# Reading a minibinder's interface with an L,D-TPase domain

The surface covered here is a patch of β-strands with a bit of helix and several flanking loops, mixing hydrophobic side chains with exposed arginines. It belongs to an L,D-TPase catalytic domain-containing protein from Alphaproteobacteria, and its partner is an 86-residue minibinder. All structures are computer models, and every effect on binding is predicted from them, not measured.

Target sequence: MRLAAPLPANEVHVYPDAYRLFWSLPDGQAWIYAIRVGRDGLYEPGEYYVGAKKEWPSWTPTPDMIEREPEKYEKYADGGMPGGPGNPLGARALYLFTPERGDTFLRIHGTDDPGTIGRAVSNGCAGLINEQITQLYDQVPMNARVVLHPKQLGATSTQQG

Starting binder: QIRYIAAFKSPSGDVVLIMYHEGLMVLLEPREEGDDDKETYYSIEVRKSEDDFYRAYAYLRDDRLYLDEDNEDVPDIVVEIVEELN

Predicted starting complex, target first:
């Protein structure tokens, strides 16, 4: 028995070490998407659900981004950057919630820079190219389960005794 | 020893695997779907970190993987992984 159990159907699964997102389907099938992955606290492993979906979402820079580049970002501190060109969330966003926290501020979203696919970046939780996030967005319903798998590469794991 | 993390089929029915082997992430993923019905072409990505990875290509033929002759400087660990998968 060399294979892990198949993914349950109709869930989003993110495997950050592989830079892939899967939308699972019945019978062990899934749609596969190449992603960029959030760095630092922008990627929090765990179980979530899709609590909101937005086309051309607005985006608010982090306090760190505003502090580092106020000339660029301070004007967006109150109302955020409107959707469209230059917005790092791209064409679509899925908003990750938990029952305990509500909106976690983690997003699965598009990108304004497709060259970042396969890299860890300082914005967004998981990013896809706009064509692919649009296709994913059209498939994933409100309340869909989302699993952000832990990063294992470079982690010191406690070996089971 | 390979530790399997996820296994499923692409929409075209080809196998996709995420595995860990000796502290490395291994992704087996089909490539160029639909162009050759006789052999499925795969990529095998072995990753230690964001910037430290190797990607090899292989054909699946009669349920066995064969590394493409055009791969350059194939690390021994990739050869071992293919042997384990076969």
């Amino acid at each position: 028995m060399r294979l892990a159990a198949p993914l349950p159907a109709n869930e989003v699964h993110v495997y950050p070490d592989a830079y892939r997102l899967f939308w699972s389907l019945p019978d062990g099938q899934a749609w596969i998407y190449a992603i960029r992955v959030g760095r630092d606290g922008l990627y929090e492993p765990g179980e979530y659900y899709v609590g909101a979906k937005k086309e051309w979402p607005s985006w608010t820079p982090t306090p760190d981004m505003i502090e580092r580049e106020p000339e660029k970002y301070e004007k967006y501190a109150d109302g955020g950057m409107p959707g469209g060109p230059g917005n790092p969330l791209g064409a679509r966003a899925l908003y990750l919630f938990t029952p305990e926290r509500g909106d976690t501020f983690l997003r699965i979203h598009g990108t304004d820079d497709p060259g970042t696919i396969g890299r860890a970046v300082s914005n967004g939780c998981a990013g896809l190219i706009n064509e692919q996030i649009t296709q994913l967005y059209d498939q994933v319903p409100m309340n869909a389960r989302v699993v952000l798998h832990p990063k294992q590469l470079g982690a010191t794991s406690t070996q089971q005794g | 020893q390979i530790r399997y993390i996820a296994a499923f089929k692409s929409p075209s029915g080809d196998v996709v695997l995420i595995m860990y082997h000796e502290g490395l992430m291994v992704l087996l993923e089909p490539r160029e779907e639909g162009d050759d019905d006789k052999e499925t072409y795969y990529s095998i990505e072995v990753r230690k970190s964001e910037d430290d990875f190797y990607r090899a290509y292989a054909y699946l033929r009669d349920d066995r993987l064969y590394l493409d002759e055009d791969n350059e400087d194939v690390p021994d660990i990739v050869v071992e992984i293919v042997e384990e998968l076969n």

Substitutions are always in the binder. Each variant is built on, and compared with, the best design so far.

## S10L

Binder S10, on the first strand, only grazes target Q29, A30 and I32. What happens when it becomes leucine?

Result: The substitution is predicted to be harmless, with no gain, so the starting design stays. Leucine packs against target I32, as binder E29 now does, but this extra contact apparently adds little.

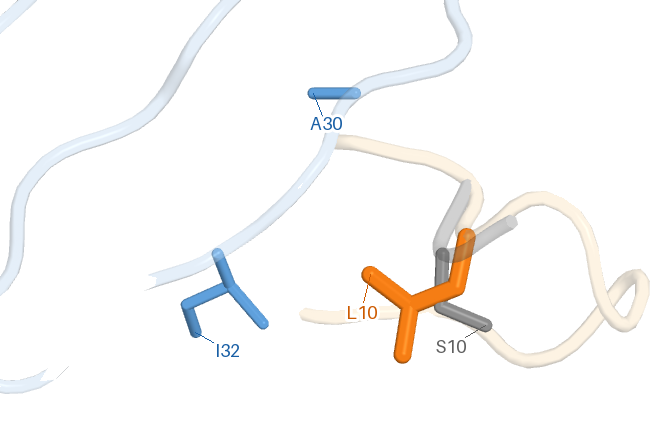
S10L beside target A30 and I32, with the old side chain gray, the new one orange and target residues blue. Throughout, dashed lines are the polar contacts of just the one model drawn; the text goes by what most predictions agree on, which may be fewer bonds.

## I5F/L27K/E50D/L85I

Binder I5 rests on target Y15, and binder L27 on target R20. Binder E50 forms a salt bridge with target R39 and a hydrogen bond to the target's A120 backbone, while binder L85 has no steady contact. How do these four substitutions fare?

Result: The variant ranks far worse, with no reliable binding pose. Lysine might repel target R20, and the shorter aspartate might fall short of target R39, but neither is tested alone.

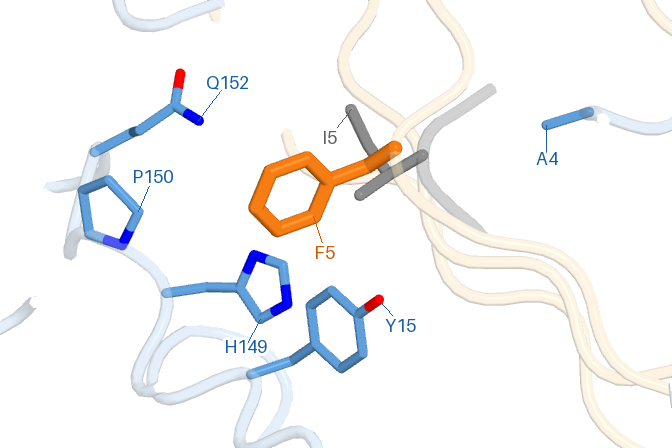
I5F with target A4, Y15 and Q152.

## F8W/V16W/E50G/E84D

Binder F8 and V16 share target F22 and I32, and binder F8 also reaches target A30. Binder E50 pairs with target R39, while binder E84 makes no lasting contact. What follows from two tryptophans, a glycine and an aspartate?

Result: The set is predicted to be very harmful, and the model cannot place the binder confidently. Two large rings may crowd one patch, and glycine cannot form a salt bridge.

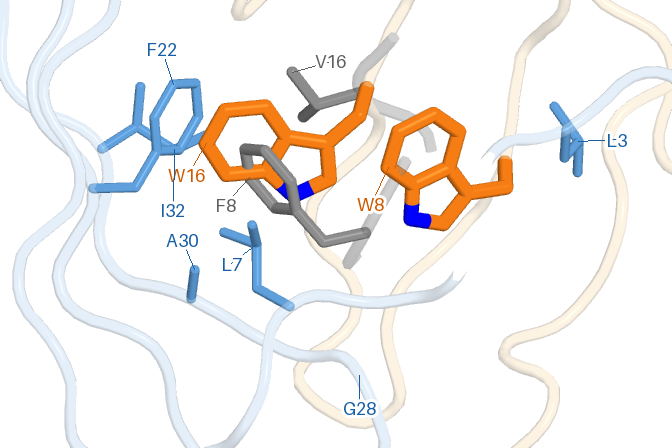
F8W/V16W laid onto the earlier design's pose, with target F22, A30 and I32.

## I5M/F8R/V16L/R47Y

Binder I5 touches target Y15, binder F8 and V16 cover target F22 and I32, and binder R47 lies against target Y19 and L153. How does the interface respond when all four change?

Result: It ranks far worse, and no trustworthy pose emerges. Arginine at position 8 would bring charge onto a hydrophobic patch, one possible cause among several.

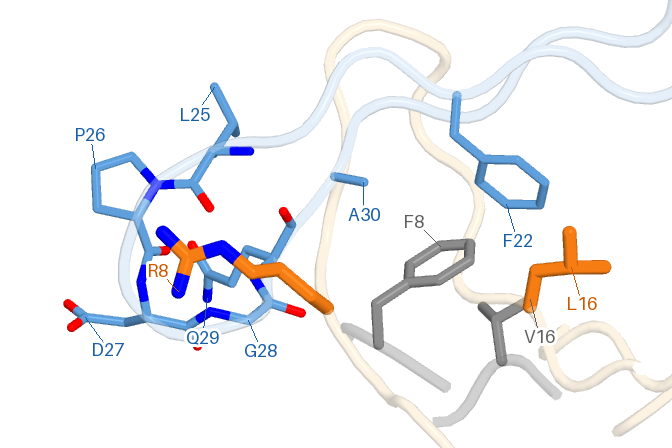
F8R/V16L laid onto the earlier design's pose, with target F22, Q29 and A30.

## Y4F/F8W/I18L/E29L

Binder Y4 touches target R2 and A4, and binder F8 and I18 both meet target F22. Binder E29 forms a salt bridge with target R20. What does this more hydrophobic combination do?

Result: It ranks about level, leaving the starting design in place. Binder F4 moves to target M1, binder W8 reaches target L7, H13 and S24, and binder L18 keeps target Y15 and F22. Binder L29 hardly meets target R20, but binder E45 takes over the salt bridge, which may compensate.

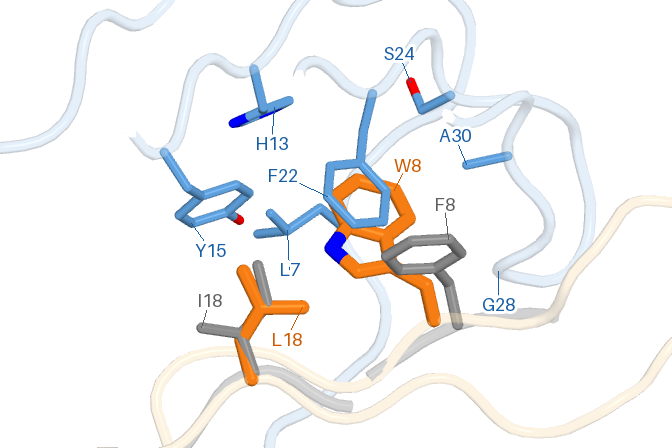
F8W/I18L with target L7, H13, Y15 and F22.

## Y4P/A7S/S10T/R55L

Binder Y4 and A7 lie along the target's N-terminal loop, from R2 to A4. Binder S10 brushes the target near A30, and binder R55 has no steady partner. Where does this set rank?

Result: It ranks better and becomes the best design so far, carrying all four substitutions forward. Binder S7 keeps its contact with target L3 and adds a hydrogen bond to the target's A4 backbone. Binder P4 and L55 make no steady contact, and binder T10 remains marginal. Elsewhere, binder L17 reaches target M1, and binder R31 approaches the like-charged target R20. The new hydrogen bond plausibly helps, though no substitution can be credited alone.

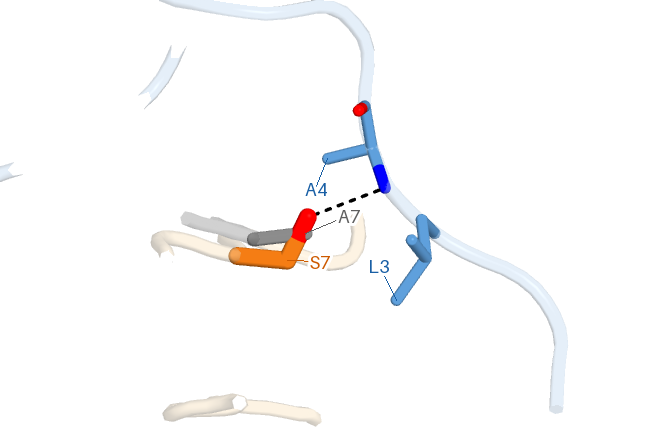
A7S with target L3 and A4.

## E29F

Binder E29, on the third strand, pairs with target R20 and now also packs against target I32. How does phenylalanine compare?

Result: The swap is predicted to be harmful. The ring keeps target I32 but gives up the salt bridge, and binder E50 loses its hold on target A120. Hydrophobic packing seems not to replace the charge pair.

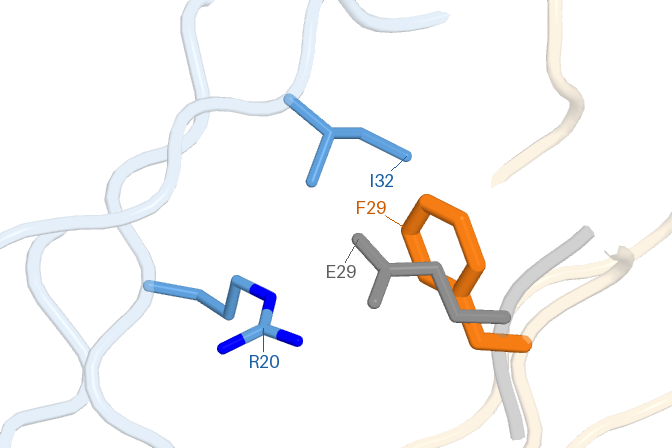
E29F with target R20 and I32.

## S7M/F8L/Y20V/E50I

Binder S7, Y20 and E50 hydrogen-bond to target A4, D17 and A120, respectively, and binder E50 also pairs with target R39. Binder F8 sits among target L7, Y15, F22 and A30. What if all four become aliphatic?

Result: This variant ranks far worse and has no dependable pose. The new side chains cannot supply those polar interactions, a likely cost that cannot be pinned on one position.

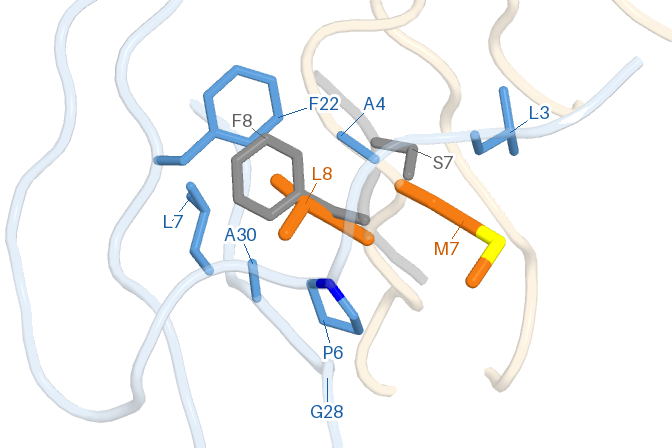
S7M/F8L with target L3, A4, L7 and F22.

## R3Q/F8W/M25F/E29Y

Binder R3 now has no steady contact, and binder F8 lies by target F22. Binder M25 packs against target D17, A18 and L153, while binder E29 pairs with target R20. What do a glutamine and three aromatic replacements bring?

Result: Together they are predicted to be very harmful. Binder Q3 still has no steady partner, and binder W8 and F25 retain their predecessors' neighbors, but binder Y29 only skims target R20 and I32. The missing salt bridge is a likely contributor.

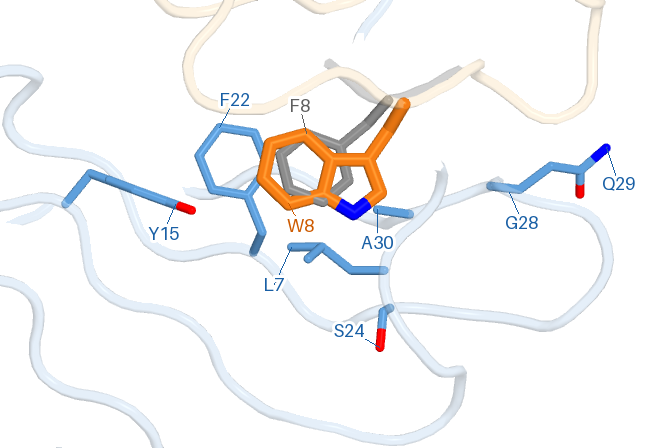
F8W with target L7, Y15, F22, Q29 and A30.

## I5A/K9Y/P11T/M25W

Binder I5 now just brushes target A4. Binder K9 makes backbone hydrogen bonds with target G28 and A30, binder P11 rests on target W31, and binder M25 on target D17, A18 and L153. How does this combination rank?

Result: Far worse. Binder A5 remains peripheral and binder Y9 preserves the backbone pairing, but binder T11 leaves target W31. Binder W25 hydrogen-bonds to target D17, while binder Y20 loses that partner. The lost proline packing and the displaced tyrosine contact may both matter.

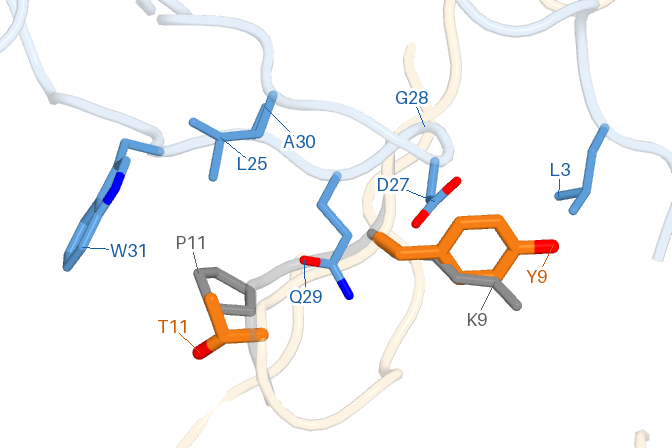
K9Y/P11T with target G28, Q29, A30 and W31.

## E29Q

Binder E29 meets target R20 and I32. What happens with glutamine, similar in shape but uncharged?

Result: The variant ranks worse. Glutamine still packs against target I32 and hydrogen-bonds to target R20, which suggests that the negative charge itself counts.

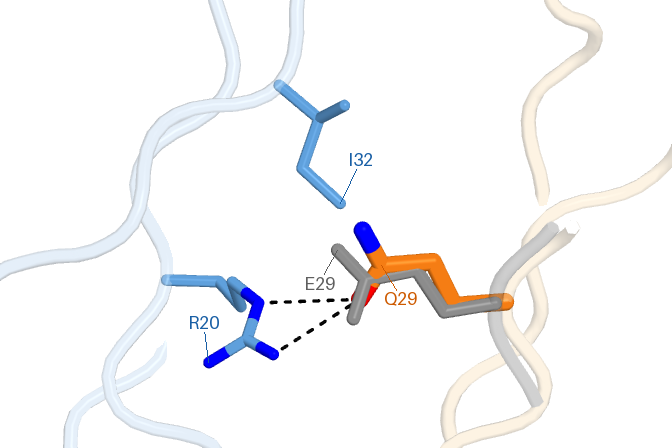
E29Q with target R20 and I32.

## G23V/L27F/R31Y/E50V

Binder G23 grazes target L153, and binder L27 and R31 both lie near target R20. Binder E50 engages target R39, R119 and A120. What is the effect of valines and aromatic rings here?

Result: The prediction is a very harmful change, with no convincing pose. Valine cannot pair with target R39 and may also strain the loop at binder position 23. Any benefit from removing the like charge near target R20 is hidden.

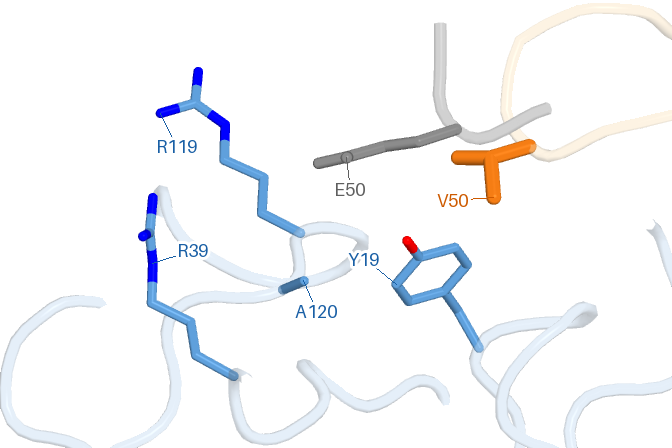
E50V with target R39, R119 and A120.

## F8N

Binder F8 packs against target L7, Y15, F22 and A30. What does a smaller, polar asparagine do there?

Result: It is predicted to be harmless but no improvement, and is not kept. Asparagine stays by target F22 and hydrogen-bonds to the backbone of target L7, G28 and Q29. These bonds may offset the lost packing, or the ring may have contributed little.

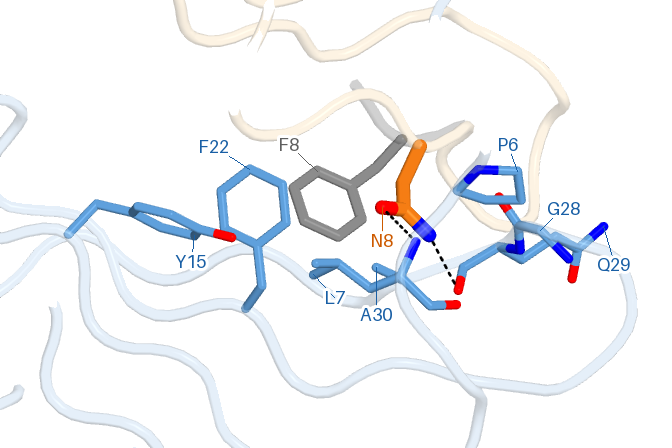
F8N with target L7, F22, G28 and Q29.

## E29W

Binder E29 bridges to target R20 and touches target I32. How does tryptophan fare in its place?

Result: It ranks far worse. The ring hardly reaches target R20 and no longer packs against target I32, so losing both interactions probably explains the size of the drop.

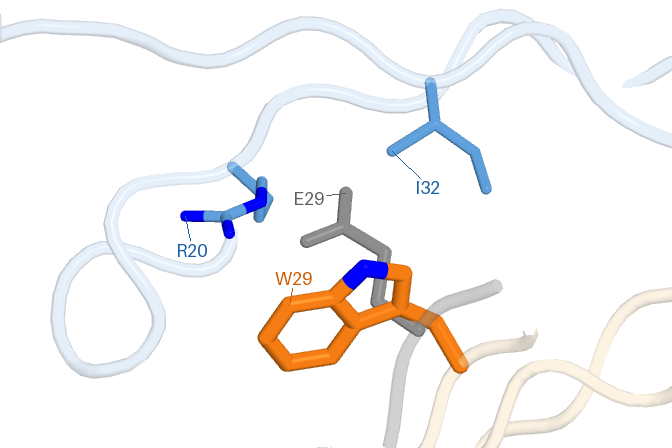
E29W with target R20 and I32.

## F8A

Binder F8 spreads across target L7, Y15, F22 and A30. What happens when it is cut back to alanine?

Result: The substitution is predicted to be helpful and is kept. Alanine packs only against target F22, so the contacts do not explain the gain. A small side chain may let the strand settle more comfortably.

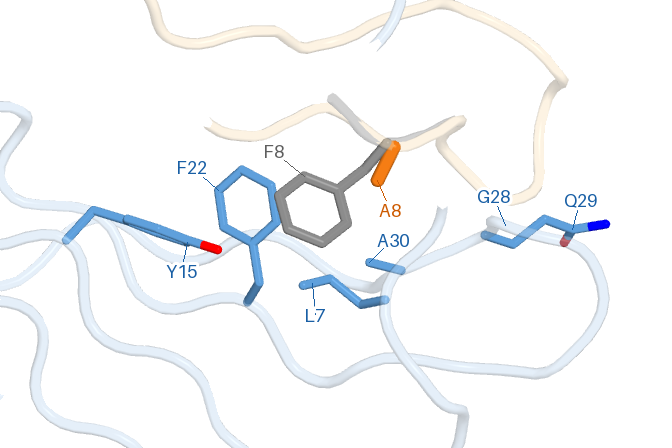
F8A with target L7, Y15, F22 and A30.

## The resulting design

The best design overall carries Y4P/A7S/F8A/S10T/R55L. It ranks far better than the start, and its interface is predicted with confidence.

Final binder: QIRPIASAKTPSGDVVLIMYHEGLMVLLEPREEGDDDKETYYSIEVRKSEDDFYLAYAYLRDDRLYLDEDNEDVPDIVVEIVEELN

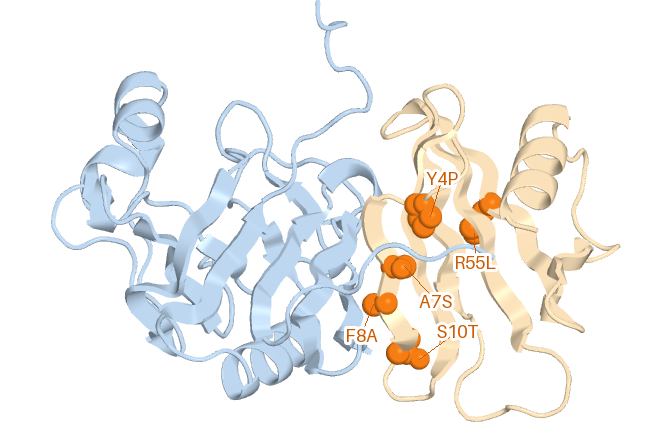
The whole final complex, with the target pale blue, the binder pale orange and side chains that differ from the start as orange spheres.

## What this target wants

The predictions favor a binder strand that pairs through position 9 with the backbone of target G28 and A30. Alanine is preferred at binder position 8, although larger residues can be tolerated. Serine at position 7 offers a hydrogen bond to target A4, but its benefit is never isolated.

Hydrophobic contacts carry much of the modelled interface: binder I5, A6, V16 and I18 cover target Y15, F22 and I32, and binder P11 rests on target W31. Nearby, binder Y20 hydrogen-bonds to target D17, while binder M25 and R47 pack against target L153.

The predictions also favor acidic partners for target R20 and R39. Glutamate at binder position 29 has the clearest support, since every single substitution there ranks worse, and the one tolerated replacement comes with binder E45 supplying the salt bridge. Every variant that alters binder E50 loses its pose, though always alongside other substitutions. The changes to avoid are those that leave these arginines unpaired and, more tentatively, added bulk at binder positions 16 and 25.